Designing an antibody against a DUF4377 protein

A tyrosine on one strand of the target, a DUF4377 domain-containing protein from Flavobacteriaceae, meets loops from both chains of the starting antibody Fv. Other aromatic and acidic residues make up much of the site.

Target sequence: MKAFILLFTLASLGFTKITQETVTMKASFDGFEDGYYYFTDEEDNNFYFETISKEAAEKYNLLEDEFIGETFEVTYKIETKTDENDEEYESYSIVKLQLIEEE

Starting design: VH: EVQLVQSGAEVKKPGESLKISCKGSGYTFTDYFIGWVRQMPGKGLEWMGIIYADEGYIRYSPSFQGQVTISADKSITTAYLQWSSLKASDTAMYYCARALRHGHHRYDHWGQGTLVTVSS VL: DIVMTQTPLSSPVTLGQPASISCRSSQSVWIVQKGDLLYWLQQRPGQPPRLLIYEATKRESGVPDRFSGSGAGTDFTLKISRVEAEDVGVYYCMQGLRTPITFGGGTKVEIK

Co-folded model of the target and the binder:
């Protein structure tokens, strides 16, 4: 019993460094603006994404207006980057998109 | 030292063309947007549009779409604002300002302004 | 378009006294990654605008600590704790969430 819990905890701490932190959410696409992909989730929170994976971009051309207002399952990751002023910031990147056509 | 140096004041007649400039120095020009802001005499600020020279991305305010052309030449770190045919209502001060891409319109440096006067 | 409404239009103050400027947006300017994309600019007479506050509460480098920003969502305030002579000018709020980028109508601060 106790060994099972410890193995789970060690797996979470010891091996999770190779597990990329990803989040999946349901959100509507608001458009591509200022080099960013804008989405609004079901709670009316605004999101912007700096980049999009090749797979998602080939599946859905978000640079055009076709998908504005459409709802997606959005999978994204967060990376820390450093700007020209040596300041760190969090960069949000779309890993996967799936169009949702149900209501 | 970061600087945005704009071209000098212009006195023009209606119907004439004009191209004013904003030269950036002291920073990596292609990491920043350049935005243009109009201020009519005695009035507030109006956002005209933005350019990201690295990727050639341009966005206009709907009020200025088709009225002006925003462009840049990254080889000389210069952004431009251009009219093909000036109107008297184009009389204003025009500012350029820079924003780091991830700064979401954090315009941290502003040019000195270019006064454009258009009169008969 | 997000409409930015500033009050008051004019704020005459006695030297050394506080000033407070209100800005209200017609819709939320909040974004998950950065918070409120609300900015305060100062324009001294005859000068270009100068950034004072970004992301509603953060002071730009070189801005005196007598300037502070507060608020969230749609209701924002710029405060000057002790007005000095060089603070005379017009103050603008600006939202950075949606194009077209929009400004408040401005608040003129002057010494009485």
């Amino acid at each position: 019993m106790k060994a099972f819990i410890l193995l789970f905890t060690l797996a979470s701490l010891g091996f999770t460094k190779i597990t990329q932190e990803t989040v999946t959410m349901k959100a509507s696409f608001d458009g591509f603006e200022d080099g960013y992909y804008y989405f609004t989730d079901e709670e009316d929170n605004n999101f912007y994404f700096e980049t999009i994976s090749k797979e998602a971009a080939e599946k859905y051309n978000l640079l055009e207006d076709e998908f504005i207002g459409e709802t997606f399952e959005v999978t994204y990751k967060i990376e820390t980057k450093t700007d020209e002023n040596d300041e760190e910031y969090e960069s949000y990147s779309i890993v996967k998109l799936q169009l949702i056509e149900e209501e | 030292e970061v600087q945005l140096v704009q071209s000098g004041a212009e006195v023009k007649k209606p119907g004439e063309s004009l191209k004013i400039s904003c030269k950036g120095s002291g920073y990596t020009f292609t990491d920043y947007f350049i935005g243009w802001v109009r201020q009519m005499p005695g009035k507030g600020l109006e956002w005209m549009g933005i350019i990201y020279a690295d990727e050639g991305y341009i966005r206009y305010s709907p009020s200025f779409q088709g009225q002006v052309t925003i462009s840049a030449d990254k080889s000389i770190t210069t952004a431009y604002l251009q009219w093909s045919s000036l109107k008297a209502s184009d009389t204003a001060m025009y500012y350029c300002a820079r924003a780091l891409r991830h700064g979401h319109h954090r315009y941290d440096h502003w040019g000195q302004g270019t006064l454009v006067t258009v009169s008969s | 378009d997000i409409v930015m409404t500033q009050t008051p239009l004019s704020s005459p103050v006695t030297l050394g006294q506080p000033a407070s400027i209100s800005c209200r947006s017609s819709q939320s300017v909040w974004i998950v990654q950065k918070g409120d994309l609300l900015y305060w600019l100062q324009q001294r007479p005859g000068q270009p605008p100068r950034l004072l506050i970004y992301e509603a509460t953060k002071r730009e480098s070189g801005v005196p600590d007598r300037f502070s920003g507060s608020g969230a969502g749609t209701d924002f305030t710029l405060k000057i704790s002790r007005v000095e002579a060089e603070d005379v000018g017009v103050y603008y709020c600006m939202q950075g969430l949606r194009t077209p980028i929009t400004f408040g109508g401005g608040t003129k601060v002057e010494i009485k």

All structures and binding outcomes here are predicted, and none is measured. Antibody residues carry the label VH or VL and are numbered sequentially along each chain, while unlabelled residues belong to the target. Each candidate modifies the working design, the best so far, and replaces it only by scoring above it.

1. Problem: VH Thr28, in CDR-H1, hydrogen-bonds to Glu84 through both backbone and side chain. What does VH T28I do? Solution: Predicted affinity is about the same. Isoleucine keeps the backbone bond and rests against Glu84, perhaps offsetting the missing hydroxyl.

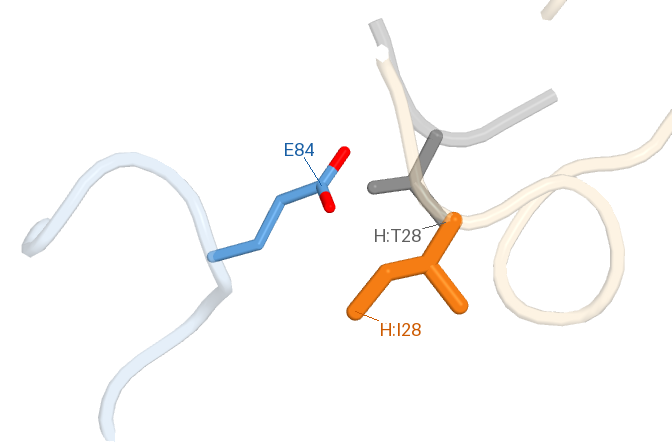
VH T28I is shown with the old side chain gray, the new one orange and the target's Glu84 blue. Dashes in these pictures mark polar contacts in a single prediction; the discussion ignores those that don't recur across predictions.

2. Problem: VH Phe33 touches Asp34, while VH His104, in CDR-H3, lies against Tyr36 and Tyr48 and hydrogen-bonds to Tyr38. How do VH F33K and VH H104Y fare together? Solution: The pair scores below the working design. The complex cannot be modelled reliably, so contacts offer no explanation, and neither substitution can be blamed alone.

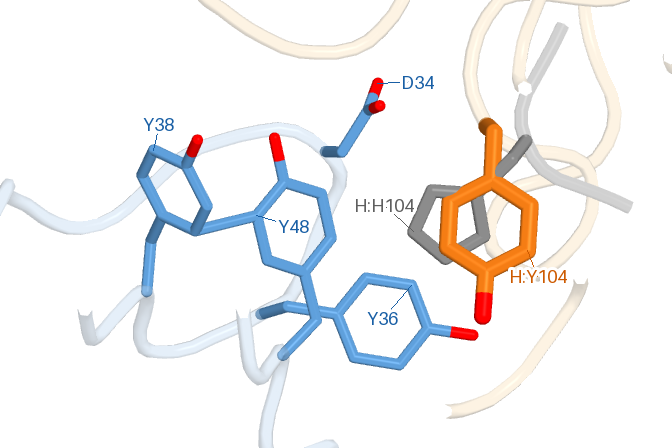
VH H104Y is shown with Asp34, Tyr36, Tyr38 and Tyr48.

3. Problem: VL Thr99, in CDR-L3, touches Glu33 and hydrogen-bonds to it through backbone and side chain. What follows when VL T99S removes a methyl group? Solution: A predicted gain follows, and serine enters the working design. It keeps the backbone bond while its hydroxyl bonds to Asp34, suggesting that a smaller residue fits this acidic pair better. Elsewhere, VL Arg98 meets Tyr38, and VH Arg101 loses its Glu50 salt bridge.

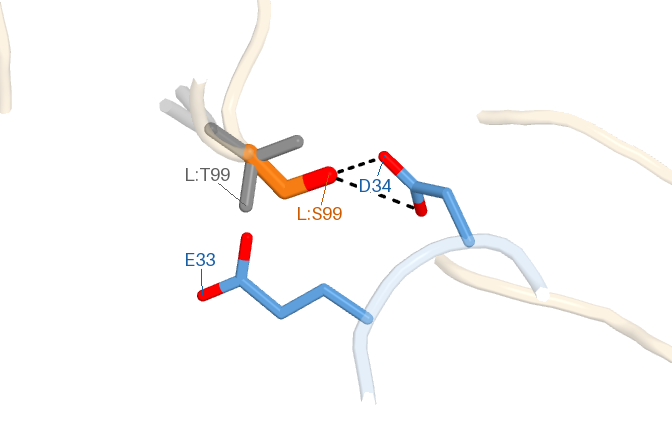
VL T99S is shown with Glu33 and Asp34.

4. Problem: VL Lys34, in CDR-L1, leans on Tyr48. What comes of reversing its charge with VL K34E? Solution: Predicted affinity is lower. Glutamate hydrogen-bonds to Tyr48, but the packing disappears, as does the bond from VH His104 to Tyr38. Added negative charge probably suits this acidic target poorly.

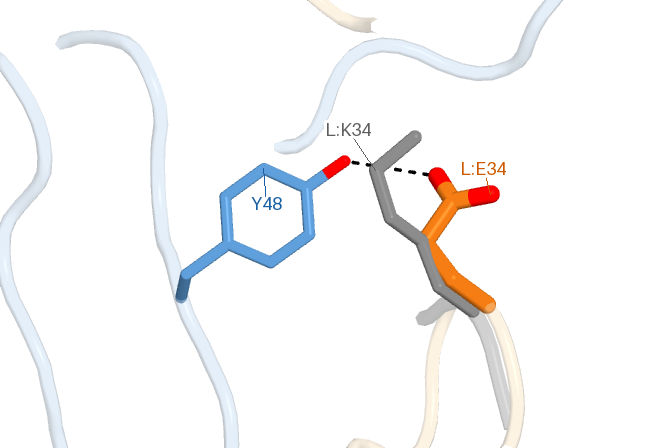
VL K34E is shown with Tyr48.

5. Problem: VH Ile58, in CDR-H2, makes no lasting contact with the target. Does VH I58T matter? Solution: The candidate scores about level with the working design. Threonine also stays clear of the target, which probably explains the result.

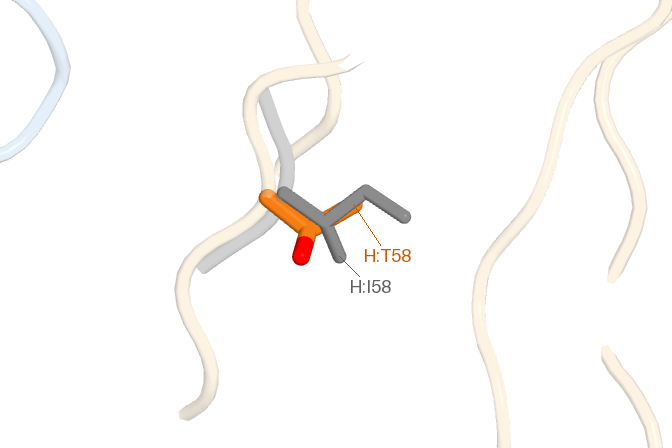
VH I58T is shown with no target residue near enough to draw.

6. Problem: VH His104 sits against Tyr36 and Tyr48 and bonds to Tyr38. How does VH H104M compare? Solution: Predicted affinity hardly moves, so histidine stays. Methionine gives up the hydrogen bond but lies against all these tyrosines, and that nonpolar contact may compensate.

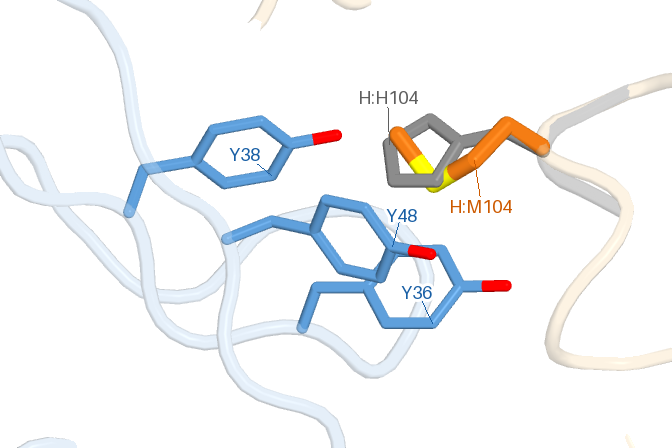
VH H104M is shown with Tyr36, Tyr38 and Tyr48.

7. Problem: VL Ser99 bonds to Glu33 through its backbone and to Asp34 through its hydroxyl. What does VL S99Y bring? Solution: It brings a predicted loss. Tyrosine touches and bonds to Asp34 but drops the Glu33 bond, while VH Tyr32 leaves Glu84 and VH Tyr57 leaves Phe32. The large ring may shift how the antibody sits.

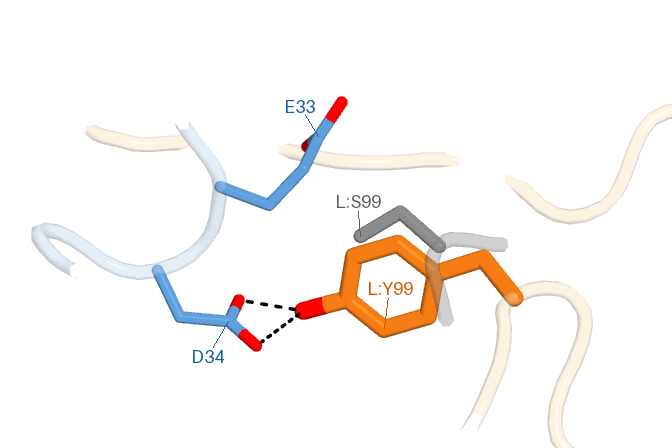
VL S99Y is shown with Glu33 and Asp34.

8. Problem: VL Gln33, in CDR-L1, nestles among Phe47, Tyr48 and Tyr92 and hydrogen-bonds to the Tyr48 backbone. How does VL Q33Y fare among these rings? Solution: It scores below the working design. Of those partners, tyrosine keeps only Tyr92, and VL Ile31 loses Tyr38, although CDR-L3 gains contacts. Glutamine's slender amide probably reaches the target backbone where a ring cannot.

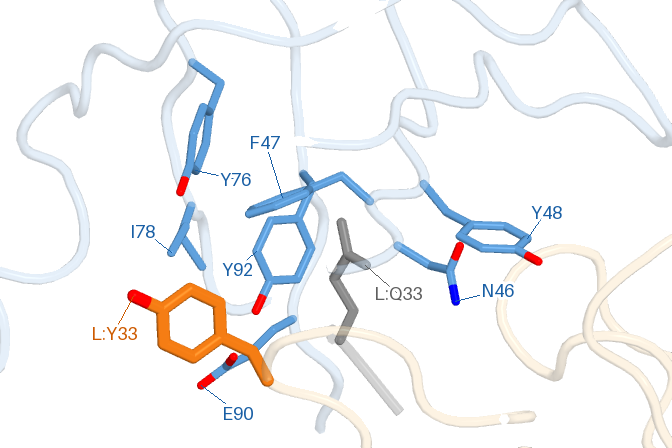
VL Q33Y is shown with target residues including Phe47, Tyr48 and Tyr92.

9. Problem: VL Leu97, in CDR-L3, only grazes Glu33, Tyr38 and Asn46. What is the effect of VL L97F? Solution: Predicted affinity is higher, and the substitution is carried forward. Phenylalanine settles against Asn46, plausibly filling space that leucine leaves open. VL Arg98 gains a salt bridge to Glu33 and VH Tyr32 a bond to Asn85, while VL Trp30 loosens from Asn45.

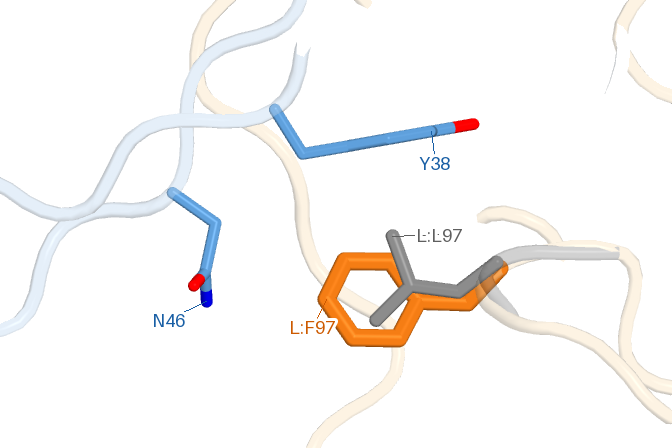
VL L97F is shown with Tyr38 and Asn46.

10. Problem: VL Ile31, in CDR-L1, contacts Tyr38, Asn46, Phe47 and Tyr48. What happens with VL I31K? Solution: The predicted loss is large. Lysine retains these partners except Phe47, and VL Arg98 loses its Glu33 salt bridge and Tyr38 contact. Burying a charge in this aromatic patch is the likely cost.

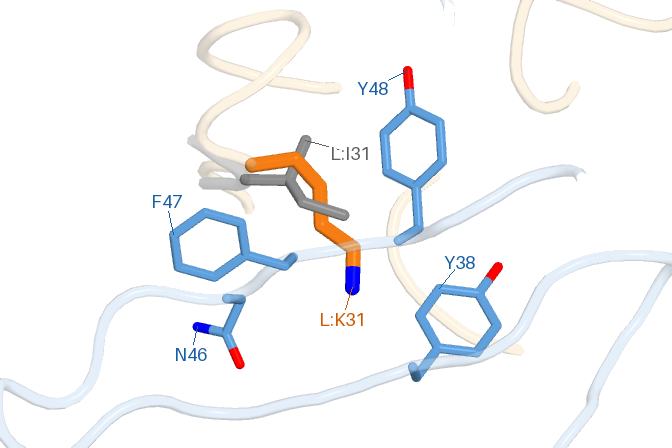
VL I31K is shown with Tyr38, Asn46, Phe47 and Tyr48.

11. Problem: VL Ser99 hydrogen-bonds to Glu33 and Asp34. Where does VL S99H land? Solution: It scores below the working design. Histidine touches and bonds to both acids, but VH Arg59 loses its hold on Phe32 and Glu33, and VH Tyr32 its Asn85 bond. As with tyrosine, bulk here seems to disturb VH contacts.

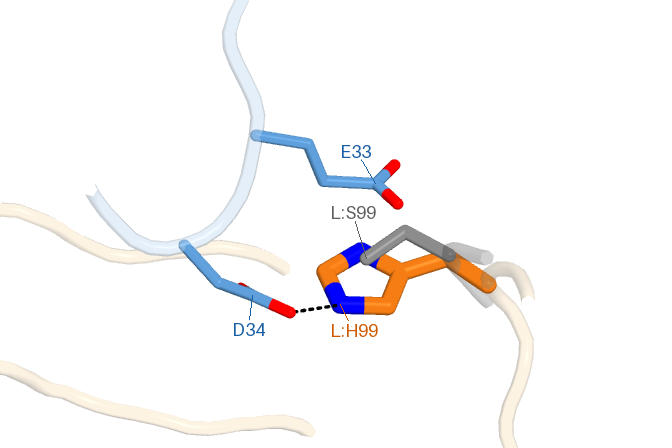
VL S99H is shown with Glu33 and Asp34.

12. Problem: VL Trp30 brushes Asn45 and Asn46, and VL Lys34 rests on Tyr48. What do VL W30F and VL K34H do together? Solution: They lower predicted affinity. Phenylalanine's backbone bonds to Asn46, and histidine touches and bonds to Tyr48. Losses elsewhere, including the VL Arg98 salt bridge to Glu33 and the VH Phe33 contact with Asp34, may outweigh this, though the substitutions' effects cannot be separated.

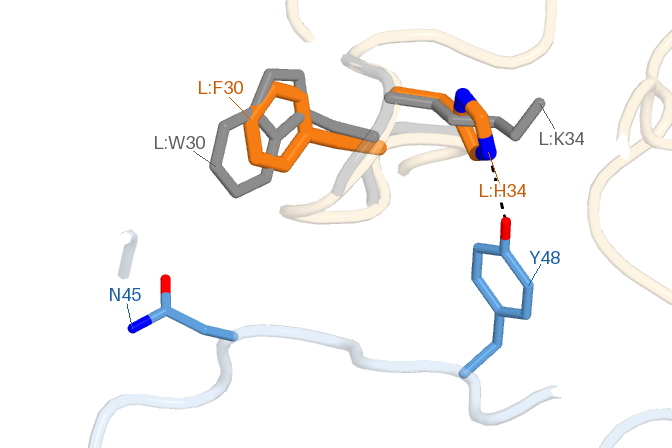
VL K34H and VL W30F are shown with Asn45 and Tyr48.

13. Problem: VH Tyr32, in CDR-H1, lies against Glu84 and hydrogen-bonds to it and Asn85. What results from VH Y32S? Solution: Predicted affinity is essentially unchanged, so tyrosine remains. Serine has no stable partner, but new contacts may compensate, including a salt bridge from VH Arg98 to Glu84.

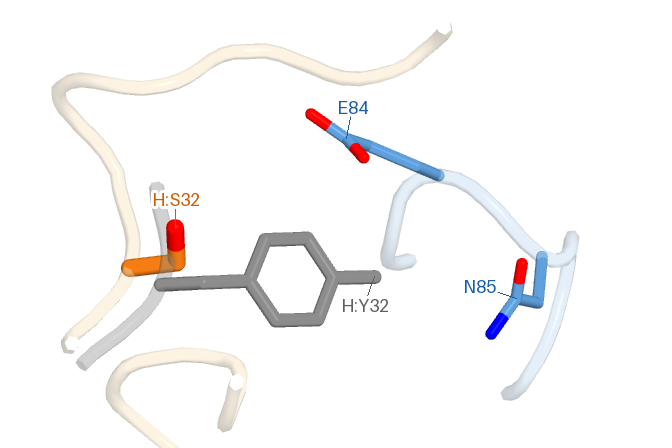
VH Y32S is shown with Glu84 and Asn85.

14. Problem: VH Arg101, in CDR-H3, hydrogen-bonds to the backbones of Gly35 and Glu50, and through its own backbone to Tyr36. VL Trp30 skims Asn45 and Asn46. How do VH R101K and VL W30H fare together? Solution: The pair scores above the working design, and both are adopted. Lysine lies against Gly35 and Tyr36 and keeps the Tyr36 and Glu50 bonds, while histidine's backbone bonds to Asn46. Either smaller side chain might allow a closer fit, so neither earns sole credit.

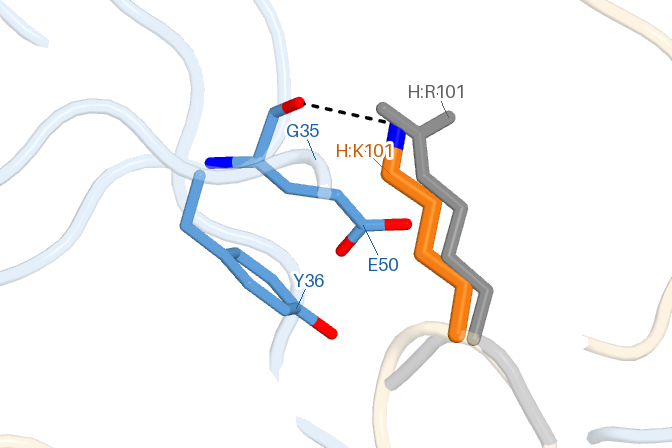
VH R101K is shown with Gly35, Tyr36 and Glu50.

15. Problem: VL Phe97 now touches Asn46 and bonds through its backbone to Tyr38. What does the reversal VL F97L do in this setting? Solution: The result is a predicted loss. Leucine still meets Asn46 but lacks the Tyr38 bond, and VL Arg98 releases the Asp30 backbone. The ring probably helps position CDR-L3.

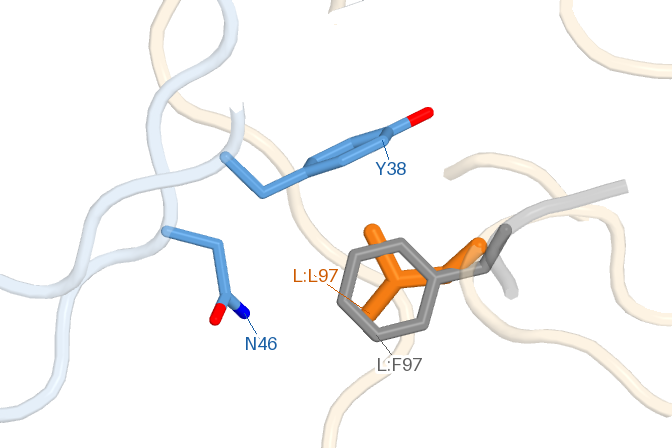
VL F97L is shown with Tyr38 and Asn46.

16. Problem: VH Lys101 runs along Gly35 and Tyr36, with hydrogen bonds to Tyr36 and Glu50. How does VH K101P compare? Solution: Predicted affinity is lower. Proline preserves only the backbone bond to Tyr36, and VH Thr28 loses its bond to Glu84. The short ring likely cannot replace lysine's reach and charge.

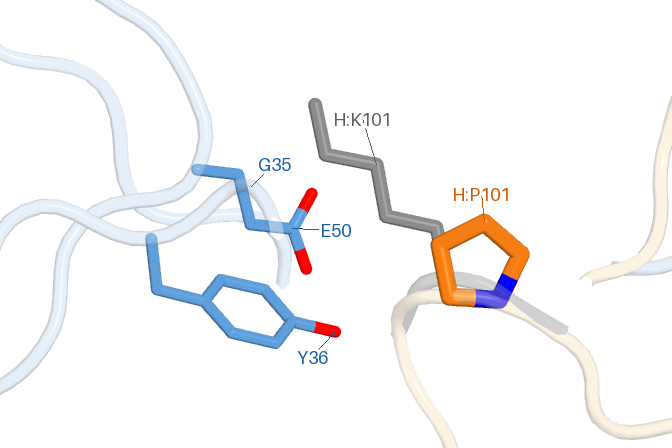
VH K101P is shown with Gly35, Tyr36 and Glu50.

The best design overall is candidate 14, combining VH R101K with VL W30H, VL L97F and VL T99S. It scores far above the starting design, and its interface is predicted with confidence.

Final design: VH: EVQLVQSGAEVKKPGESLKISCKGSGYTFTDYFIGWVRQMPGKGLEWMGIIYADEGYIRYSPSFQGQVTISADKSITTAYLQWSSLKASDTAMYYCARALKHGHHRYDHWGQGTLVTVSS VL: DIVMTQTPLSSPVTLGQPASISCRSSQSVHIVQKGDLLYWLQQRPGQPPRLLIYEATKRESGVPDRFSGSGAGTDFTLKISRVEAEDVGVYYCMQGFRSPITFGGGTKVEIK

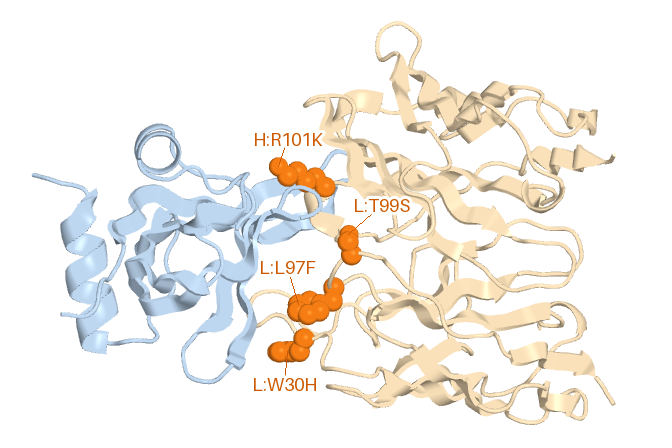
The whole final complex shows the target in pale blue, the antibody in pale orange and side chains that differ from the start as orange spheres.

Along the target strand from Asn46 to Tyr48, the predictions favor a nonpolar VL Ile31, a slim VL Gln33 that bonds to the backbone, and lysine over glutamate at VL position 34. In CDR-L3 they favor an aromatic VL Phe97 against Asn46 and a small, polar VL Ser99 beside Glu33 and Asp34. Near Gly35, Tyr36 and Glu50 they favor a long, positive VH Lys101, though its advantage over arginine is seen only together with VL His30. VH positions 28, 32, 58 and 104 each tolerate the single substitution tried.

The predictions argue against a charge at VL position 31, rings at VL positions 33 and 99, and proline at VH position 101. They favor side chains that fit their own spot while preserving the contacts of neighbouring loops.